The starting design was an 85-residue minibinder that laid two helices against its target, PTS fructose transporter subunit IIA from Coriobacteriia.

Target sequence: MAGFIGVENVMLGRHAASRDEVLRDLADKACELGVTSNSDAVYRSFLQREDMGPTGMMEGFAIPHAKSSAITAATIIVYKNGSKLDWPSFDEQPVDICVALLVPDGEAGTTHIKLLSKTAVLLMDDDFKSLLRDADDAEAIVRAINERLEEV

Starting binder: MSEREKEEGVRRIRRKLIRNAPIIAIMIQQMTEEAIDDILKAKGEGGAARRREILDTLIEATKELLEGLARQTRKLLEELKRILQ

Modelled complex:
């Protein structure tokens, strides 16, 4: 079986002007990836989560997430913007890199909690953060994510 | 390594040590909020089993975060030892 994500999950060199534009781009990408047929529902789910509290984490990184019945398979999308954006964050810094989590609503078990935890651990890893910030190579990002999410 | 480079390294490590723990607390808060939301939706027949599953998952995810923090803290402290030798 191939890894959890592929290079098509990595969006580099983007030029969004706002958080909401990034969330729209993420929802449209989910449709391109085939994990939804309803990008509007995914976008609304991203926005609904943002209303619950900040998704910006630290040092320019955010973990926006969508949980929706319109999502048919759990996945991660990496999004790198060319400029930093006003994005509510716990360290009050602007955001230019997102590790977005998309999960089906009603999926057996608690995949969204597990993905959130594992992604937070990744964002404490300096080597991983440096890779995301410095790399222009989607393959390297994909390998790093797949390797670390396959660990127990 | 020059004294300036050593001081810059120490300040970088200090910043990370101070910042990592509050971030983990916030992530635990987020996971807990999402888990409580799911628990409140778990009704009817099978709801008790579903709530137990959610709580067990939250316990394991919290453990994973704290272990991750401990590993990163240890790495940073070992680096600090090398700089200050």

On the binder's first helix, Ile23, Ile24, Ile26, Met27 and Met31 covered a largely hydrophobic target surface that included Met57, Met58, Phe90, Leu116, Ala120 and Met124, with salt bridges at either end. The second helix followed the target from Thr110 to Met124. All structures and binding outcomes here were computational estimates, and none was measured.

The first variant changed glutamate 53 to serine on the binder's second helix, where the glutamate had no lasting contact with the target. The edit was computed to be neutral and was not kept. Serine only grazed target Thr110, suggesting a peripheral position.

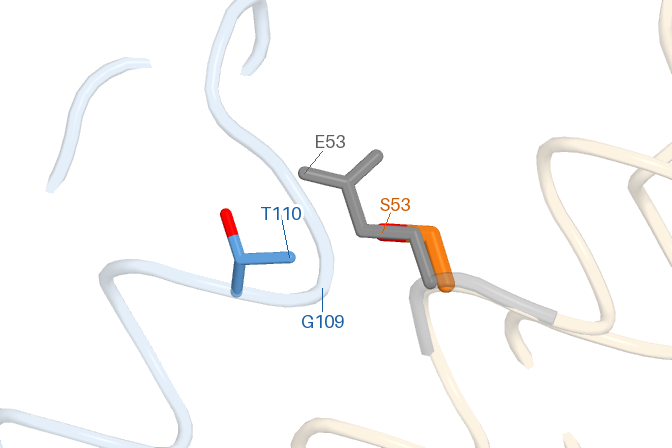
Glutamate 53 to serine, with the old side chain in gray, the new one in orange, and target Gly109 and Thr110 in blue. Here and below, any dashes link polar atoms that lie close in one sampled model; some don't hold up in repeat predictions, and the text doesn't count them.

Farther along that helix, leucine 65 to glutamate replaced a side chain resting on target Ser117. This variant underperformed in silico and was dropped. Glutamate hydrogen-bonded to the same serine, but binder Gln30 and Glu34 lost their links to target Pro54 and Arg49, respectively. Partly burying a charge probably cost more than the new bond repaid.

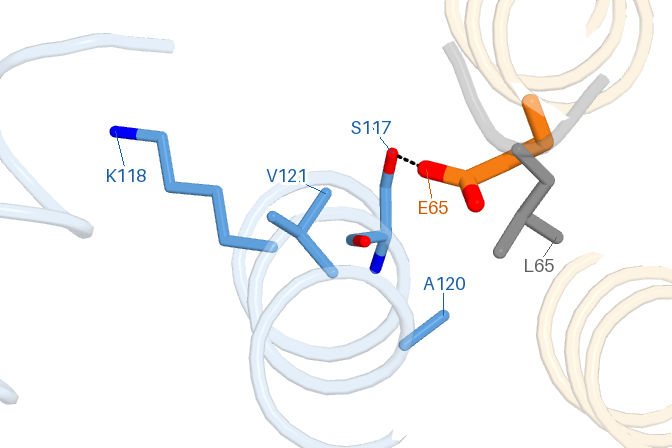
Leucine 65 to glutamate, with target Ser117, Lys118, Ala120 and Val121.

Methionine 27 to aspartate altered the first helix where it lay against target Met57, Leu116 and Ala120. The edit was expected to hurt, so the parent sequence stayed. Aspartate could not be placed reliably, leaving no contacts to interpret, although a short, charged side chain would plausibly suit this greasy patch poorly.

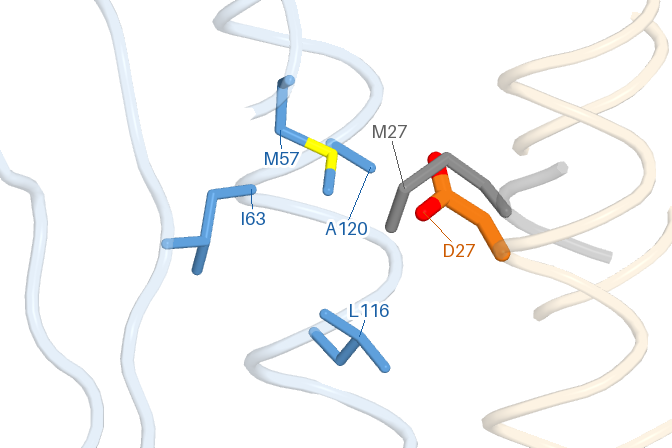
Methionine 27 to aspartate, with target Met57, Ile63, Leu116 and Ala120.

Leucine 65 to valine returned to the binder residue lying on target Ser117. It was computed to be favorable and entered the parent sequence. Valine touched both Ser117 and Ala120 of the target, so a compact nonpolar group may have fitted better. The links to target Pro54 and Arg49 vanished here too, which made their loss an unlikely explanation for the glutamate result.

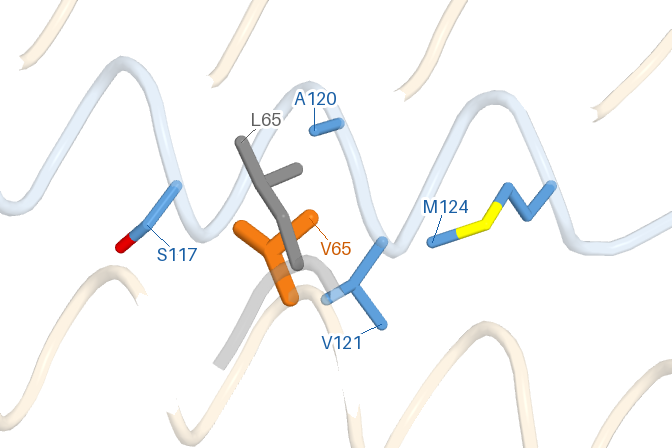
Leucine 65 to valine, with target Ser117, Ala120, Val121 and Met124.

Aspartate 38 to asparagine removed the charge from a binder residue that formed a salt bridge with target Lys67. The variant outperformed the parent sequence in silico and replaced it. Asparagine settled against Gly109 in a target loop and hydrogen-bonded to its backbone. A neutral polar group apparently suited this loop better than a carboxylate did.

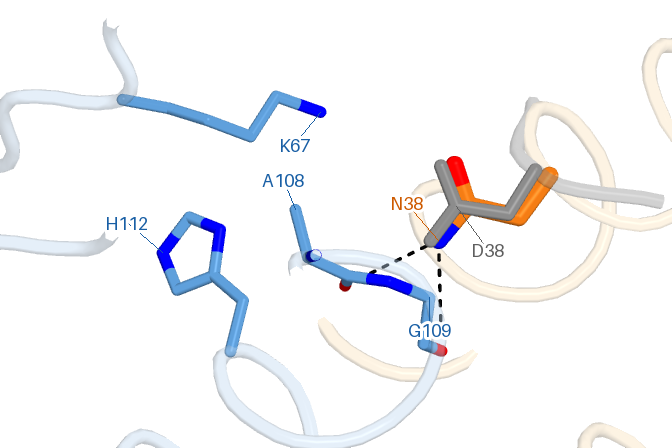
Aspartate 38 to asparagine, with target Lys67, Ala108, Gly109 and His112.

Next came methionine 27 to isoleucine, at a point when the methionine contacted target Ala120 and Leu123. Predicted binding hardly moved, and methionine was retained. Isoleucine still reached target Ala120, suggesting that another sizeable hydrophobic residue could do much the same job.

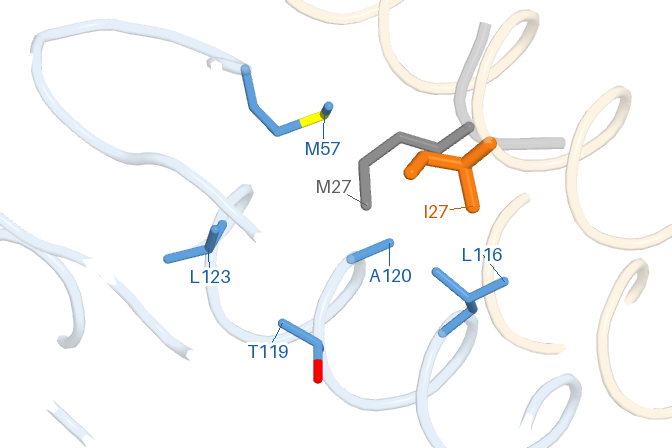
Methionine 27 to isoleucine, with target Met57, Leu116, Ala120 and Leu123.

Isoleucine 24 to tryptophan enlarged a binder side chain that leaned on target Met124. Computed to be unfavorable, it was discarded. Tryptophan kept that contact, but on the second helix binder Ala61 lost its backbone hydrogen bond to target Ser117, and binder Val65 left target Ala120. The bulky ring may have disturbed how the helices were seated.

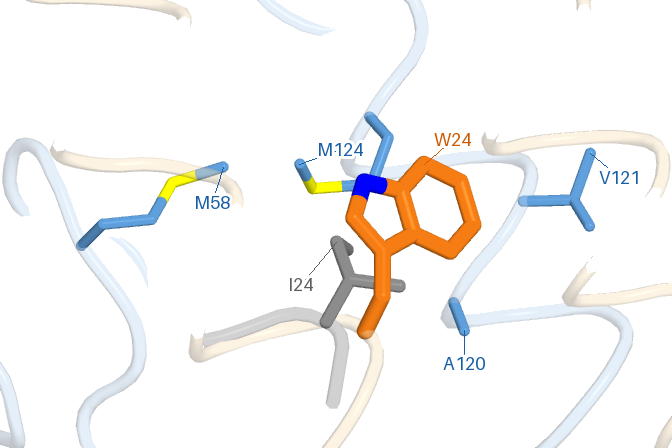
Isoleucine 24 to tryptophan, with target Met58, Ala120, Val121 and Met124.

Alanine 35 to glutamate put a longer, charged side chain where the binder had only brushed target Ile113. The variant underperformed by a wide margin in silico and was not kept. Glutamate formed a salt bridge with target Lys67, hydrogen-bonded to His112 and lay against Ile113, while binder Glu34 lost its own contacts with target Lys67 and Ile113. The adjacent acids may have competed for one site, so attractive new contacts did not amount to a better interface.

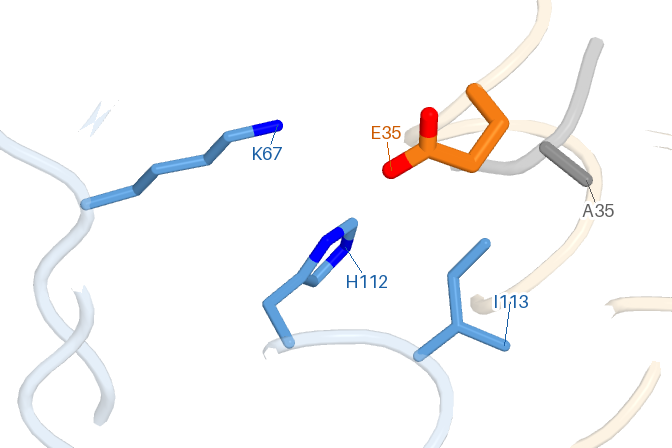
Alanine 35 to glutamate, with target Lys67, His112 and Ile113.

Asparagine 38 to serine shortened the residue bonded to the backbone of target Gly109. The two versions performed about equally in silico, and asparagine stayed. Serine preserved the hydrogen bond, consistent with a position that accepted small, neutral polar groups.

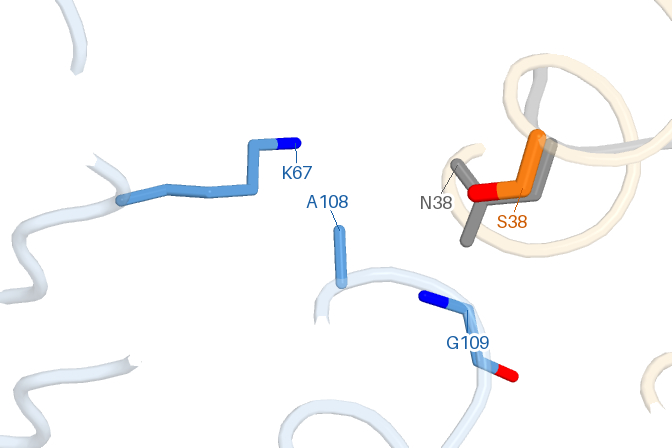
Asparagine 38 to serine, with target Lys67, Ala108 and Gly109.

Methionine 27 to glycine removed the side chain that met target Ala120 and Leu123. This was expected to hurt greatly, and the parent sequence stood. Glycine made no stable contact, and binder Asn38 and Val65 lost interactions as well. An unfilled hydrophobic patch and a more flexible helix were likely causes, in keeping with the tolerance for isoleucine but not aspartate.

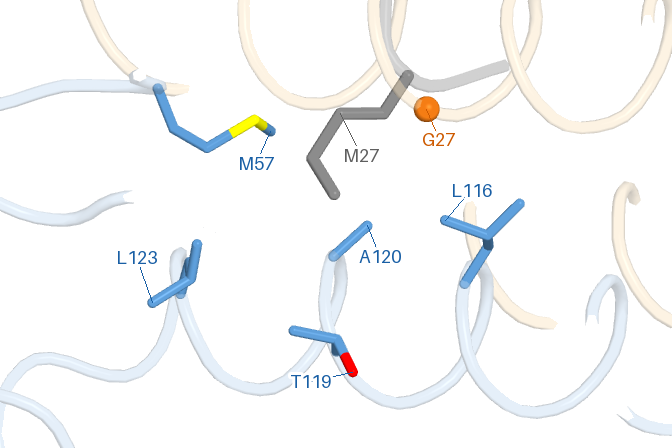
Methionine 27 to glycine, with target Met57, Leu116, Ala120 and Leu123.

Isoleucine 23 to arginine changed a binder residue nestled against the target's loop residues Met57 and Met58. The edit was computed to be unfavorable and was left out. Of that pair, arginine touched only Met58. Its charged tip was probably a poor partner for the nonpolar methionines.

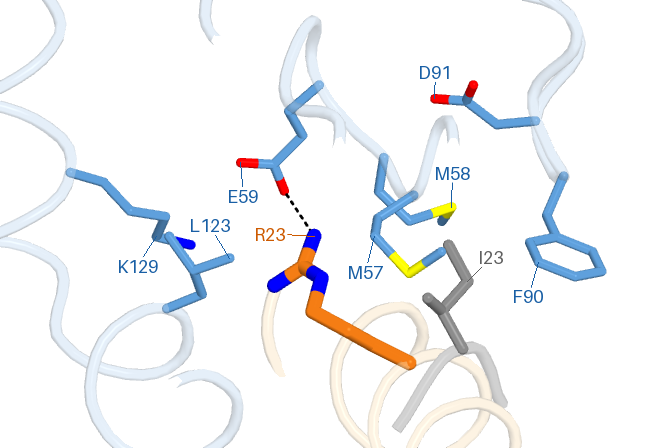
Isoleucine 23 to arginine, with target Met57, Met58, Glu59, Phe90 and Leu123.

Proline 22 to leucine affected a position on the binder's first helix that had no consistent target partner. It was expected to help and was carried forward. Leucine reached target Met58, and binder Arg19 gained salt bridges to target Glu59 and Asp126, although binder Asn38 lost its hydrogen bond to target Gly109. Added hydrophobic contact could explain the gain, as could a more regular helix, since proline lacks the backbone hydrogen that helical bonding uses.

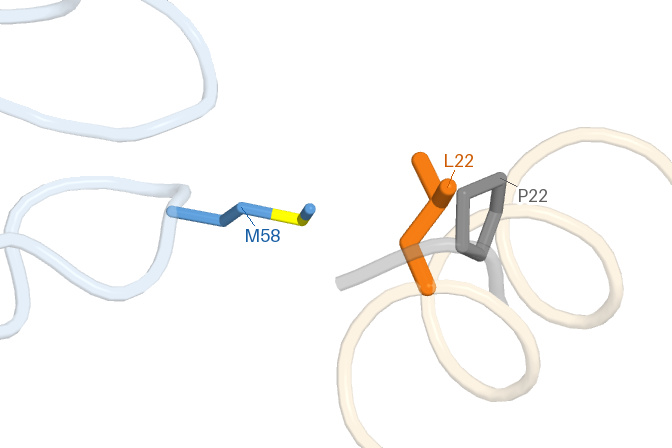
Proline 22 to leucine, with target Met58.

Isoleucine 26 to methionine exchanged the branched side chain on target Met57 and Phe90 for a flexible one. In silico the variant underperformed, so isoleucine remained. Methionine held only target Phe90, and binder Ile23 lost touch with target Ala120 and Met124. Shape seemed to matter here as well as hydrophobicity.

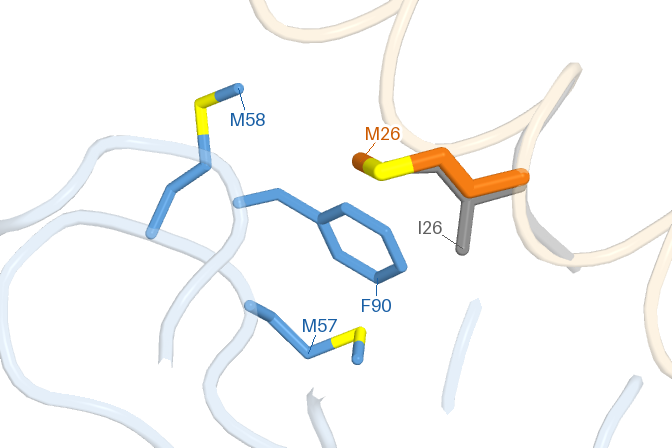
Isoleucine 26 to methionine, with target Met57, Met58 and Phe90.

Glutamate 34 to arginine reversed the charge of a binder residue that paired with target Lys67, hydrogen-bonded to His112 and touched Ala108 and Ile113. The reversal was expected to hurt and was not adopted. Arginine merely rested on target His112. Losing the polar interactions and bringing a positive charge near the target's lysine offered a likely explanation.

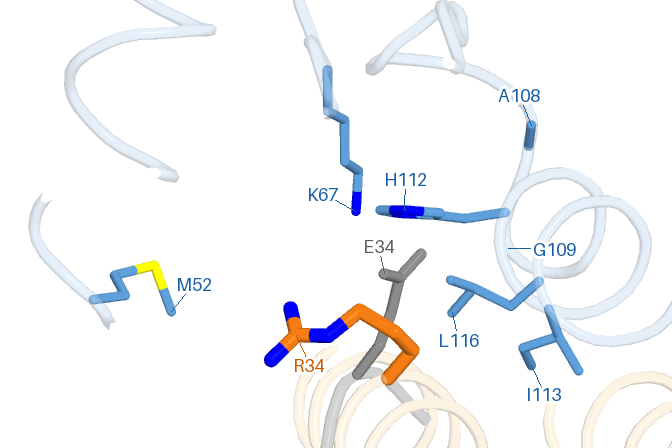
Glutamate 34 to arginine, with target Lys67, Ala108, His112 and Ile113.

On the binder's second helix, glutamate 64 to tyrosine replaced a hydrogen bond partner of target Ser117 and salt bridge partner of Lys118. The computed effect was negligible, leaving the parent sequence unchanged. Tyrosine lay across target Ser117, Lys118 and Val121, perhaps trading polar interactions for surface contact of similar value.

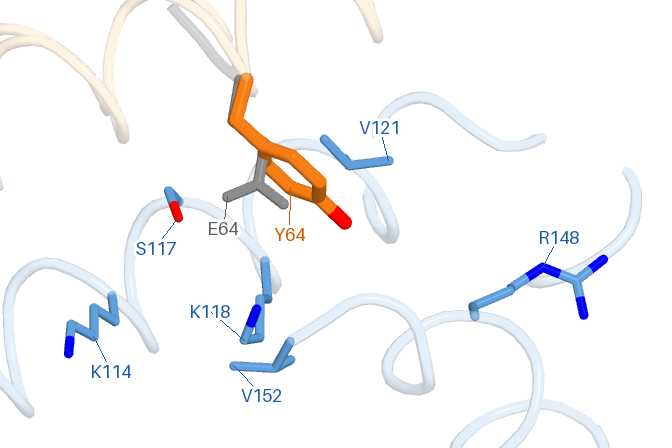
Glutamate 64 to tyrosine, with target Lys114, Ser117, Lys118 and Val121.

Isoleucine 24 to alanine trimmed the side chain leaning on target Met124. This variant outperformed the parent sequence in silico and was kept. Alanine scarcely reached that methionine, but binder Asn20 gained a hydrogen bond to its backbone, and binder Gln72 met target Asp125. Less bulk may have let neighboring residues approach, an inference that also fitted the tryptophan result.

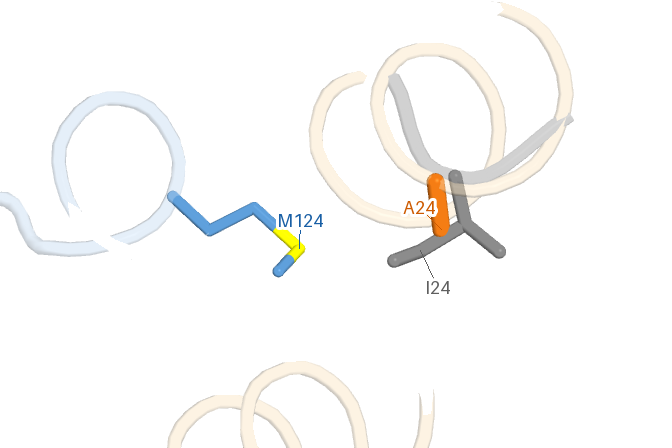
Isoleucine 24 to alanine, with target Met124.

That variant was the best overall and far outperformed the starting design in silico. It combined leucine 65 to valine, aspartate 38 to asparagine, proline 22 to leucine and isoleucine 24 to alanine.

Final binder: MSEREKEEGVRRIRRKLIRNALIAAIMIQQMTEEAIDNILKAKGEGGAARRREILDTLIEATKEVLEGLARQTRKLLEELKRILQ

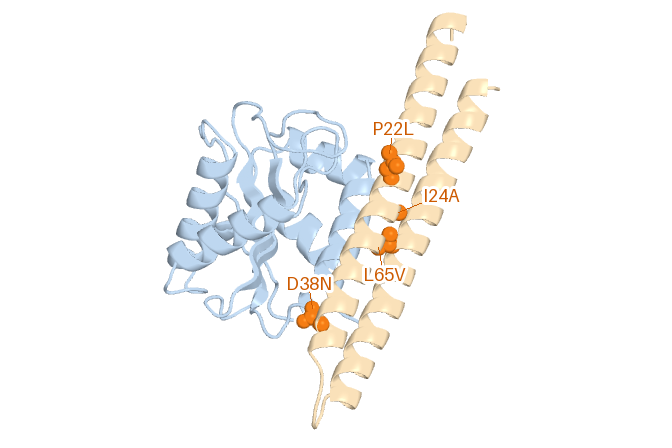
The whole final complex, with the target in pale blue, the binder in pale orange and side chains that differ from the start as orange spheres.

Against this target, the predictions favored a hydrophobic face on the binder's first helix: leucine at 22 against target Met58, isoleucines at 23 and 26, and methionine or isoleucine at 27 over target Ala120. Beside that core they preferred compact residues, alanine at binder position 24 and valine at 65. The polar end was best served by binder Glu34 facing target Lys67 and His112, with neutral asparagine or serine at binder position 38, while positions 53 and 64 tolerated the substitutions tried. In the binder, the predictions argued against the charged residues tried at 23, 27 and 65, glycine at 27, a bulky ring at 24, methionine at 26, a positive charge at 34 and a second acid beside it at 35.